# Nanobody replacements against a bacterial receiver domain protein

The target is a bacterial cyclic-phosphate processing Receiver domain-containing protein.

Target sequence: MHQDNQPRVLLIDDLRVPGDEKNGKNIPVHAVVARTFQEGLTKLAEQNWDVLYLDHDLADFSGEEGRERKGIHVLDWLEEHPQHLPGQIIIVSDNASGVQLMRRVVNKLYGRGF

Starting nanobody, numbered sequentially rather than by an antibody scheme: QVQLQESGGGLVQAGGSLRLTCALSERLREEDVYGWFRQPPGKEREFVASLKPFGDITHYTDSVKGRFTISRDNAENTLYLQMNSLKTEDTAVYYCAAIRRRRGSSSGEFGYWGQGTQVTVSS

Folding the sequences together gives this model.
């Protein structure tokens, strides 16, 4: 039985620390952290999440031929596995073009057509 | 600007080993990404390995997994590539490289490069 006092929060980000005011993103101190793409997918699949904080630039070079796996690829996975979609997704990247791409996919995932 | 200088290349027989060294002009930072790339003859430069000091997370291209090891020595400001069980297809100019992550930076690209060191693997 869960207490009614805290949402389940996941952060997929290679550097940001939950509760750190210096990053300016208001990530709750109790957020569970995944530091790699694969760790993020594993945690998304293990339980339902109320909020996902998602960075674009993960500095994760585990893709084919050392290609970087990024936040957009987490969203691609969620499109293919909608049963694992969190209650909401908050983009925490400082990469303006990455944010624009991710926001478009997030809107599509939640049926918000813009 | 951080400067990177590779050394340790040379001629080696297939099956042999080499250790490449990359000397940095500044300390390795936990938030950065460090890597090795190579340029085989007549081909474009390709990814070999990366190291994220934060978490000591490493990644390798499939063709070198189990044979190559990226590592660091913070006290010596040095990045290494240990190359074992070398094959002729490992012949290339090897480059060390860095992503210098700054607060507010969106760059996910390696922007700092050494001059390269030649590795030649003979059969």
């Amino acid at each position: 039985m869960h207490q009614d006092n805290q949402p389940r929060v996941l952060l997929i980000d290679d550097l940001r620390v939950p509760g750190d005011e210096k990053n300016g993103k208001n990530i709750p101190v109790h957020a569970v952290v995944a530091r790699t793409f694969q760790e993020g997918l594993t945690k998304l699949a293990e339980q339902n999440w109320d909020v996902l904080y998602l960075d674009h630039d993960l500095a994760d070079f585990s893709g084919e031929e050392g290609r970087e796996r990024k936040g957009i690829h987490v969203l691609d996975w969620l499109e293919e596995h909608p049963q694992h979609l969190p209650g909401q997704i908050i983009i925490v990247s400082d990469n303006a073009s990455g944010v624009q791409l991710m926001r478009r996919v997030v809107n599509k995932l939640y049926g918000r057509g813009f | 600007q951080v400067q990177l200088q590779e050394s340790g290349g040379g001629l080696v027989q297939a099956g042999g080993s080499l250790r490449l060294t990359c000397a940095l002009s500044e300390r390795l930072r936990e938030e950065d990404v460090y890597g090795w790339f190579r340029q085989p003859p007549g081909k474009e430069r390709e990814f070999v390995a990366s190291l994220k000091p934060f978490g000591d997370i490493t990644h390798y291209t499939d063709s070198v997994k189990g044979r190559f090891t990226i590592s660091r020595d913070n006290a010596e400001n040095t990045l290494y590539l240990q190359m074992n069980s070398l094959k002729t297809e490992d012949t290339a100019v090897y480059y060390c490289a860095a992503i210098r992550r700054r607060r507010g930076s969106s760059s996910g690209e390696f922007g700092y490069w050494g001059q390269g060191t030649q590795v030649t693997v003979s059969s």

All structures and binding changes here are computed predictions, not measurements.

## S50I/F54D

Q: How does S50I/F54D, in the nanobody's CDR2, compare with the starting design?

A: Predicted affinity falls sharply. Originally, Ser50 rests against target Phe61, and Phe54 against target Leu15 and Arg35. The variant cannot be placed reliably, so its contacts are unknown. Aspartate may suit the nonpolar Leu15 poorly, but either replacement could be responsible. The starting design remains the parent sequence, the best so far.

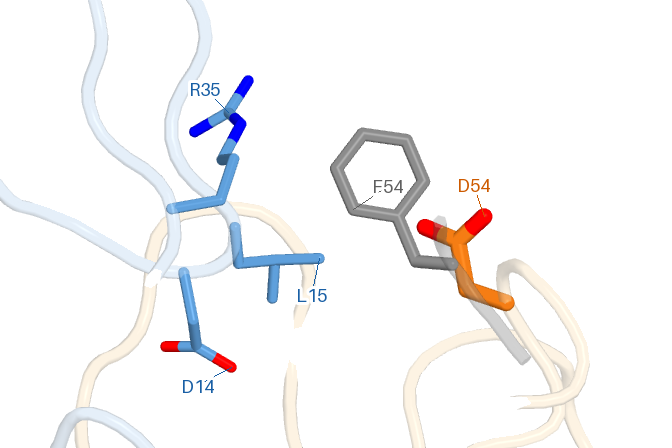
F54D near target Asp14, Leu15 and Arg35, with the old side chain gray, the new one orange and target residues blue. Dashes in these pictures mark polar contacts in a single prediction; the text follows the consensus of the predictions, so the two can differ.

## F54S/R101S/G104N

Q: What follows from F54S in CDR2 with R101S/G104N in CDR3?

A: The variant is predicted to bind far more weakly and is discarded. Serines replace both the ring touching target Leu15 and the arginine that forms a salt bridge with target Asp14, while Gly104 only grazes target Asp94. No dependable complex emerges, but lost nonpolar contact and lost charge are plausible causes.

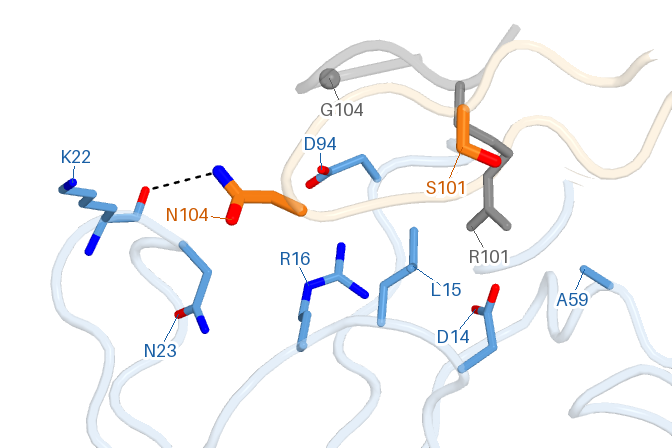
R101S/G104N with target residues including Asp14, Leu15 and Asp94.

## S50D/I57F

Q: How does the CDR2 pair S50D/I57F fare?

A: Predicted affinity decreases greatly, so neither replacement is kept. In the parent sequence, Ser50 meets target Phe61 and Ile57 meets target Thr36. The new arrangement is uncertain. A charge beside an aromatic ring could be costly, as could extra bulk at Thr36.

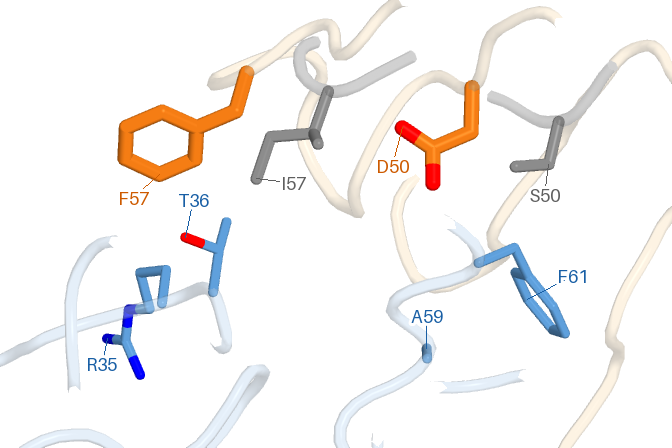
S50D/I57F near target Arg35, Thr36, Ala59 and Phe61.

## S106V/F110V

Q: What happens when S106V/F110V puts valines into CDR3?

A: The pair is predicted to diminish binding severely and is dropped. Ser106 only brushes target Asp57 and Asn95, whereas Phe110 lies against target Phe61. Valine may be too small to substitute for that ring, though there is no trustworthy structure to check.

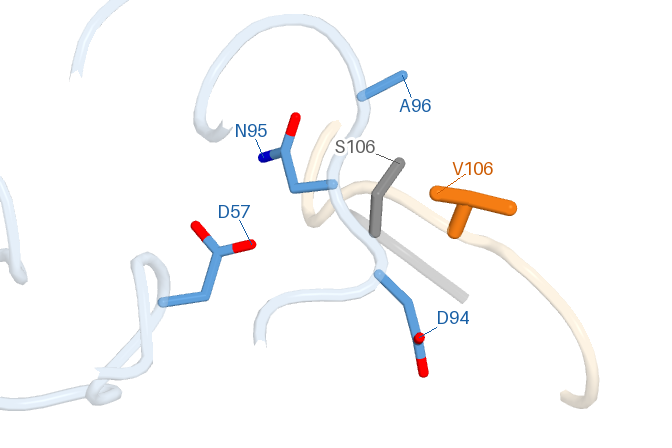
S106V beside target Asp57, Asp94, Asn95 and Ala96.

## V33A/S50W/F54D

Q: What is the effect of V33A in CDR1 combined with S50W/F54D?

A: Predicted affinity falls steeply, and the parent sequence stands. The variant shrinks Val33, which touches target Ala59, puts a large ring where Ser50 meets target Phe61, and again charges the position next to target Leu15. Its placement is unreliable, and crowding cannot be separated from lost contact.

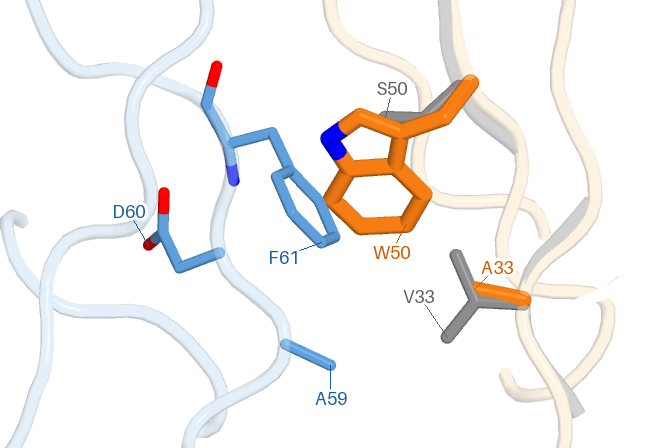
V33A/S50W, overlaid on the parent's pose, near target Ala59, Asp60 and Phe61.

## R101K

Q: What does R101K, which keeps a positive charge in CDR3, do?

A: The variant is predicted to bind worse, so arginine stays. Arg101 forms a salt bridge with target Asp14, but with lysine the model finds no convincing binding mode. Charge alone seems insufficient: arginine's reach and flat, hydrogen-bonding guanidinium group may fit the carboxylate better.

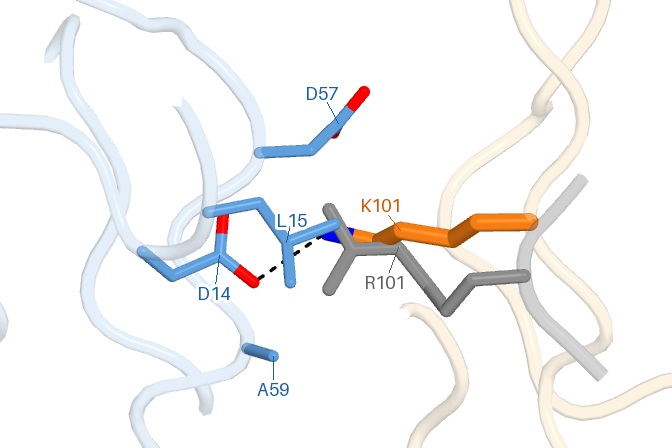
R101K near target Asp14, Leu15, Asp57 and Ala59.

## S106F

Q: How does S106F in CDR3 affect the design?

A: Predicted affinity is essentially unchanged, and the parent sequence is retained. Serine's faint contact with target Asp57 and Asn95 gives way to a ring lying against target Asp94 and Asn95. There is room for bulk, but these polar neighbors probably offer a hydrophobic group little reward.

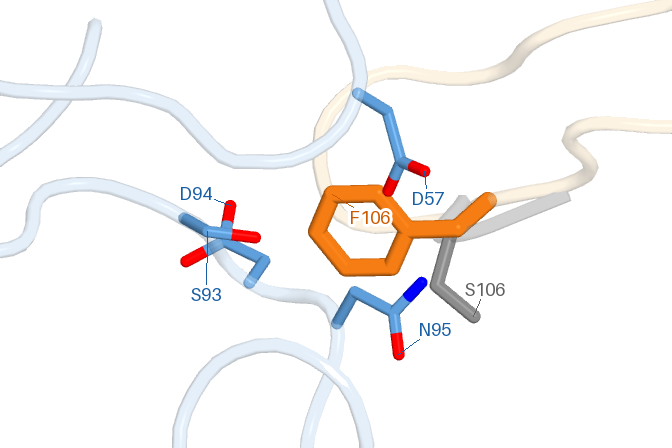
S106F beside target Asp57, Ser93, Asp94 and Asn95.

## G104Y/S106T/F110N

Q: How does the CDR3 combination G104Y/S106T/F110N perform?

A: It is predicted to bind much worse and is set aside. Gly104 and Ser106 hardly engage the target, while F110N swaps the ring against target Phe61 for a small polar amide. That makes F110N a suspect, although the unresolved complex leaves blame unassigned.

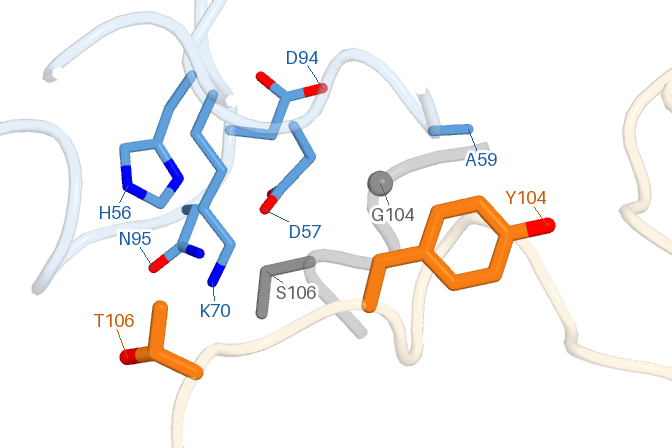
G104Y/S106T, overlaid on the parent's pose, with target residues including Asp57, Asp94 and Asn95.

## F54Y/F110I

Q: What results from F54Y/F110I, which changes phenylalanines in CDR2 and CDR3?

A: A large decrease in predicted affinity rules the pair out. Tyrosine adds a hydroxyl to the ring touching target Leu15 and Arg35, and isoleucine removes the ring facing target Phe61. Both look conservative, yet together they leave no credible docking arrangement.

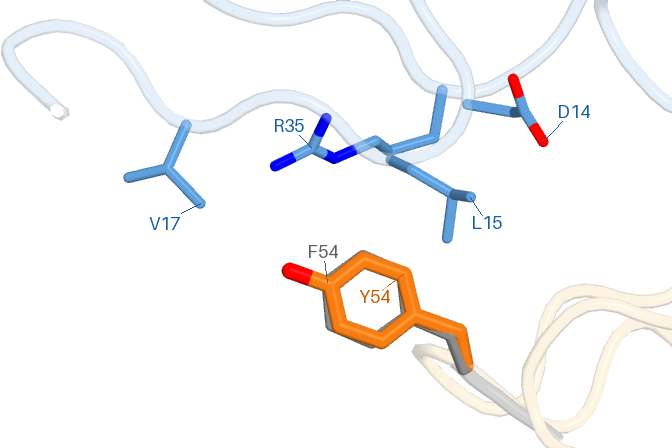
F54Y near target Asp14, Leu15, Val17 and Arg35.

## K52Y/I57F

Q: What happens when K52Y/I57F adds aromatic rings to CDR2?

A: Predicted affinity drops heavily, and the variant is not kept. Lys52 lies against target Ala59 and hydrogen-bonds to the backbone of target Leu58 and Ala59, while Ile57 touches target Thr36. The rings might crowd this surface or disrupt its backbone bonding, but their positions are uncertain.

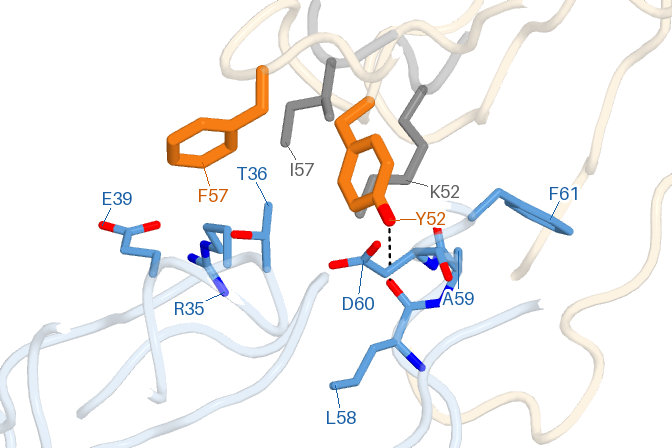
K52Y/I57F with target residues including Thr36, Leu58 and Ala59.

## V33M/F54M/S106R

Q: How does V33M/F54M/S106R, spanning all the CDRs, compare?

A: It is predicted to bind far more weakly and is rejected. Flexible methionines replace the side chains touching target Ala59, Leu15 and Arg35, and arginine enters near target Asp57. A nearby acid evidently does not guarantee a gain, but without a reliable complex the cause remains open.

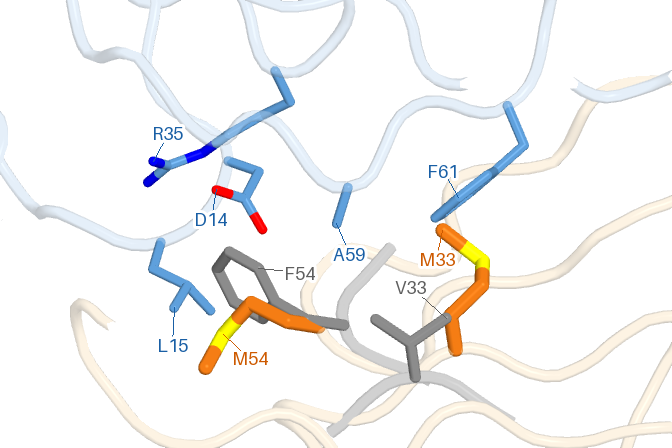
V33M/F54M near target Asp14, Leu15, Arg35, Ala59 and Phe61.

## G104N

Q: What does G104N do on its own?

A: Predicted affinity stays about level, so the parent sequence is unchanged. Glycine's slight touch on target Asp94 disappears and asparagine finds no lasting partner, while nanobody Ile99 gains contact with target Phe61. This suggests that the serines were the main problem in F54S/R101S/G104N.

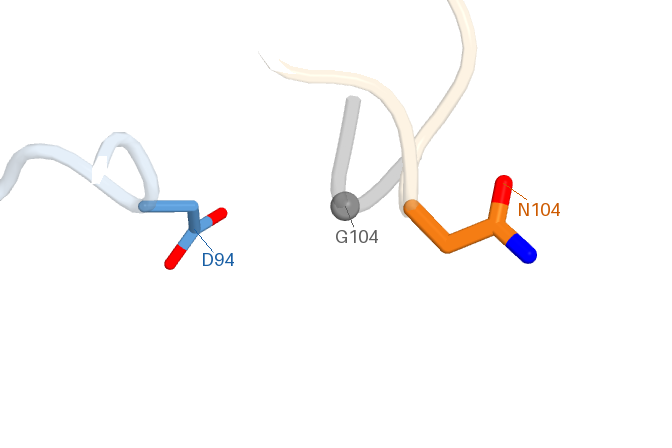
G104N near target Asp94.

## F110L

Q: What is the outcome of F110L alone?

A: Predicted affinity falls sharply, so Phe110 stays. Leucine is also hydrophobic, yet once it replaces the ring against target Phe61, the nanobody has no well-defined placement. The site probably needs a broad aromatic face, which fits the earlier losses in variants carrying valine, asparagine or isoleucine here.

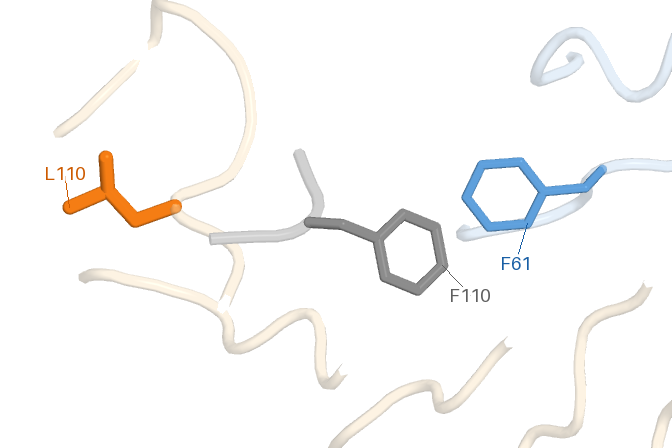
F110L, overlaid on the parent's pose, beside target Phe61.

## E31Q/F54L/G108T

Q: How does E31Q/F54L/G108T, with a replacement in each CDR, fare?

A: Predicted affinity rises, and this variant becomes the parent sequence. Gly108 only skimmed target Phe61 and Glu68, whereas Thr108 nestles against target Asp57, Ala59 and Glu68 and hydrogen-bonds to Glu68. Gln31 and Leu54 touch target Leu15 more lightly than their predecessors, and Leu54 trades contact with target Arg35 for a faint one with Asp14.

Elsewhere, nanobody Lys52 gains a salt bridge with target Asp14 and Ile99 meets target Phe61, while His59 loses its hydrogen bond and contact with target Asp60. Threonine is an appealing explanation, but this variant cannot divide the credit.

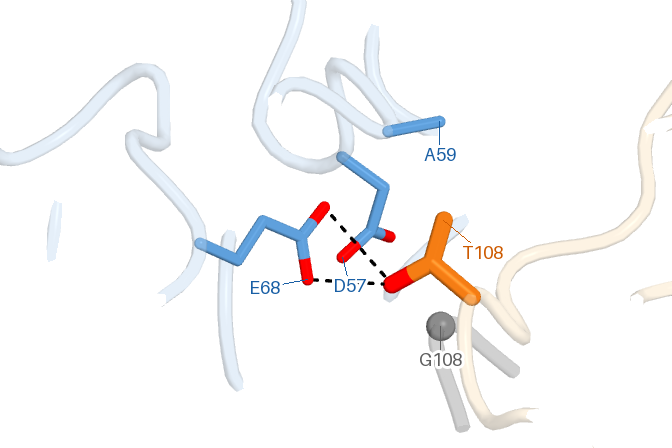
G108T beside target Asp57, Ala59 and Glu68.

## K52N

Q: What does K52N in CDR2 do to the new parent sequence?

A: The variant is predicted to bind more tightly and is carried forward. Lysine's salt bridge with target Asp14, its bond to the Leu58 backbone and its packing against Ala59 give way to an asparagine hydrogen bond to the Ala59 backbone. Nanobody Gln31 now settles against target Leu15, and His59 regains contact with target Asp60. The shorter side chain may let its neighbors seat better, outweighing the lost salt bridge.

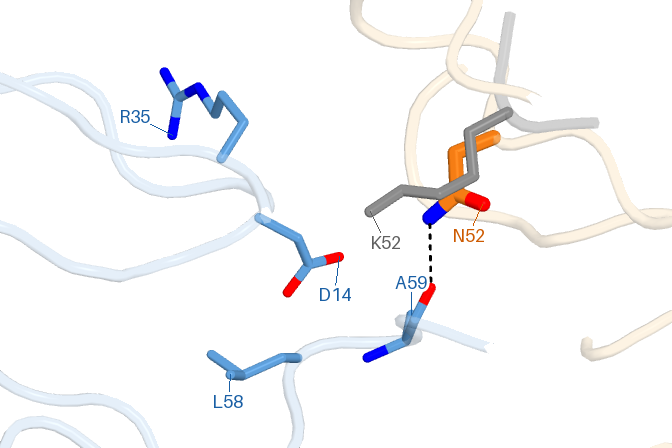
K52N near target Asp14, Arg35, Leu58 and Ala59.

## S50R/F110M

Q: What follows from S50R/F110M?

A: The pair is predicted to diminish binding greatly and is discarded. Ser50 and Phe110 both contact target Phe61, and the variant substitutes a long charged chain and a flexible nonaromatic one. No reliable structure results. Losing the ring might be enough, so arginine's share is unknown.

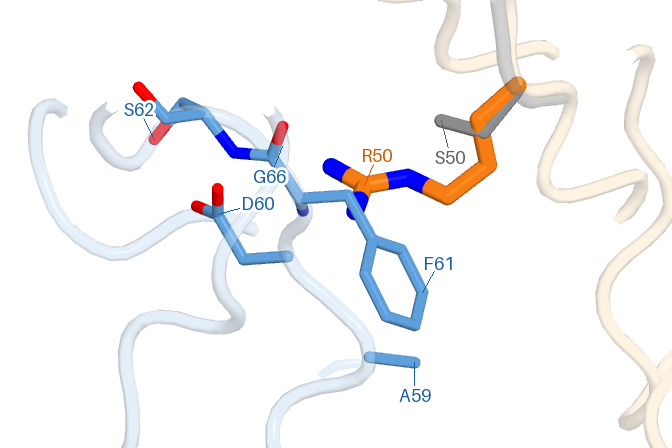
S50R, overlaid on the parent's pose, with target residues including Asp60, Phe61 and Ser62.

## P53V/E109K

Q: How does P53V in CDR2 with E109K in CDR3 compare?

A: Predicted affinity increases, and both replacements join the parent sequence. Neither position makes sustained contact with the target before or after, so contacts do not explain the gain. Removing proline might relax CDR2, and reversing the charge might suit the acidic target surface, but neither idea is tested separately.

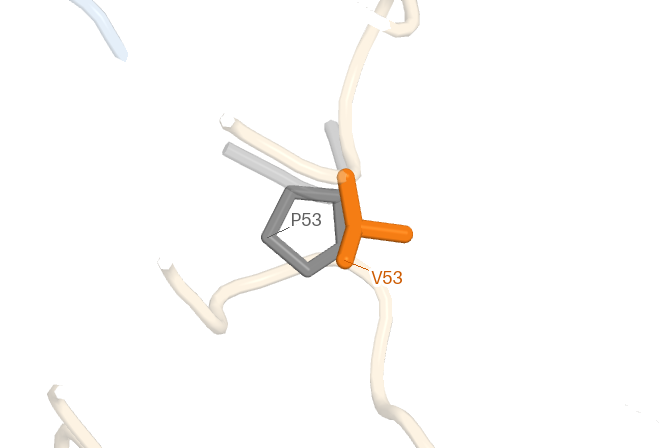
P53V, with no target residue close enough to be drawn.

## T108A

Q: What is the effect of T108A in CDR3?

A: The variant is predicted to bind worse, so threonine stays. Alanine still touches target Ala59 but loses the contacts with target Asp57 and Glu68, including the hydrogen bond to Glu68. This isolates a contribution from Thr108, probably through both its hydroxyl and its greater size.

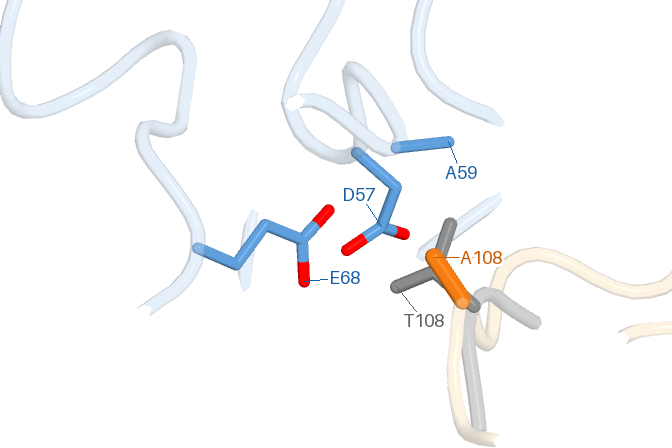
T108A beside target Asp57, Ala59 and Glu68.

## S50V/I99L/T108P

Q: How does S50V/I99L/T108P perform?

A: Predicted affinity decreases greatly, and the parent sequence is kept. Ser50 and Ile99 both adjoin target Phe61, and their replacements could distort the fit around it. Proline also lacks the hydroxyl that Thr108 can offer target Glu68. The complex is too uncertain to distinguish these effects.

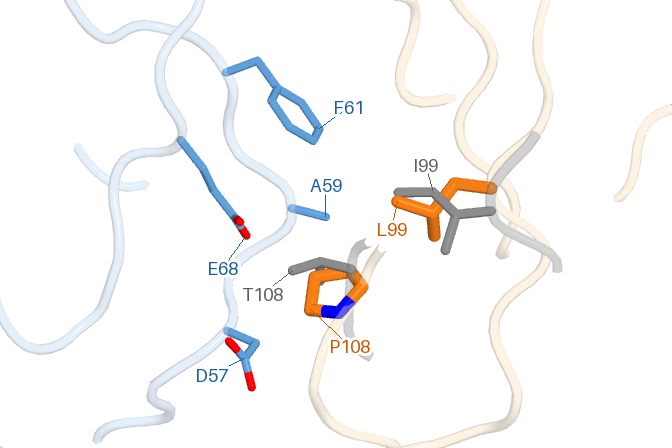
I99L/T108P near target Asp57, Ala59, Phe61 and Glu68.

## What the predictions favor

The best design carries E31Q/K52N/P53V/F54L/G108T/E109K. It is predicted to bind far better than the starting nanobody, with moderate confidence in the modelled interface.

Final sequence: QVQLQESGGGLVQAGGSLRLTCALSERLREQDVYGWFRQPPGKEREFVASLNVLGDITHYTDSVKGRFTISRDNAENTLYLQMNSLKTEDTAVYYCAAIRRRRGSSSTKFGYWGQGTQVTVSS

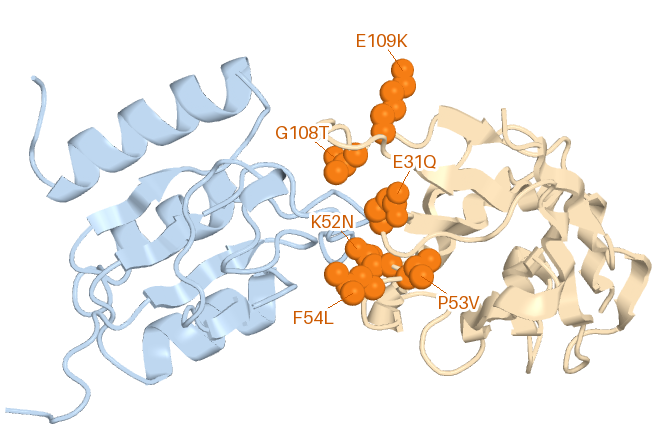
The whole final complex, with the target pale blue, the nanobody pale orange and side chains that differ from the start as orange spheres.

The predictions favor enclosing target Phe61 with nanobody Phe47, Ser50, His59, Ile99 and Phe110. Position 110 appears to need its aromatic ring, since even leucine is predicted to bind much worse. Small Ser50 is the safer choice, although its replacements were only tried in combination.

At the target's acidic loops, the model prefers specific polar partners: nanobody Arg101 for Asp14, and Thr108 for Glu68 and the neighboring Asp57 and Ala59. A compact asparagine at nanobody position 52 suits the target's Ala59 backbone better than lysine does.

Nanobody Gln31, Leu54 and Arg101 cover target Leu15, so position 54 need not be aromatic. Ile57 meets target Arg35 and Thr36. Val53 and Lys109 are favored as a pair, for reasons the contacts do not reveal.

The predictions argue against shortening Arg101, trimming Thr108 or removing the Phe110 ring. Aromatic bulk at 52 and 57 also looks risky, though never isolated, while asparagine at 104 or phenylalanine at 106 brings no predicted benefit.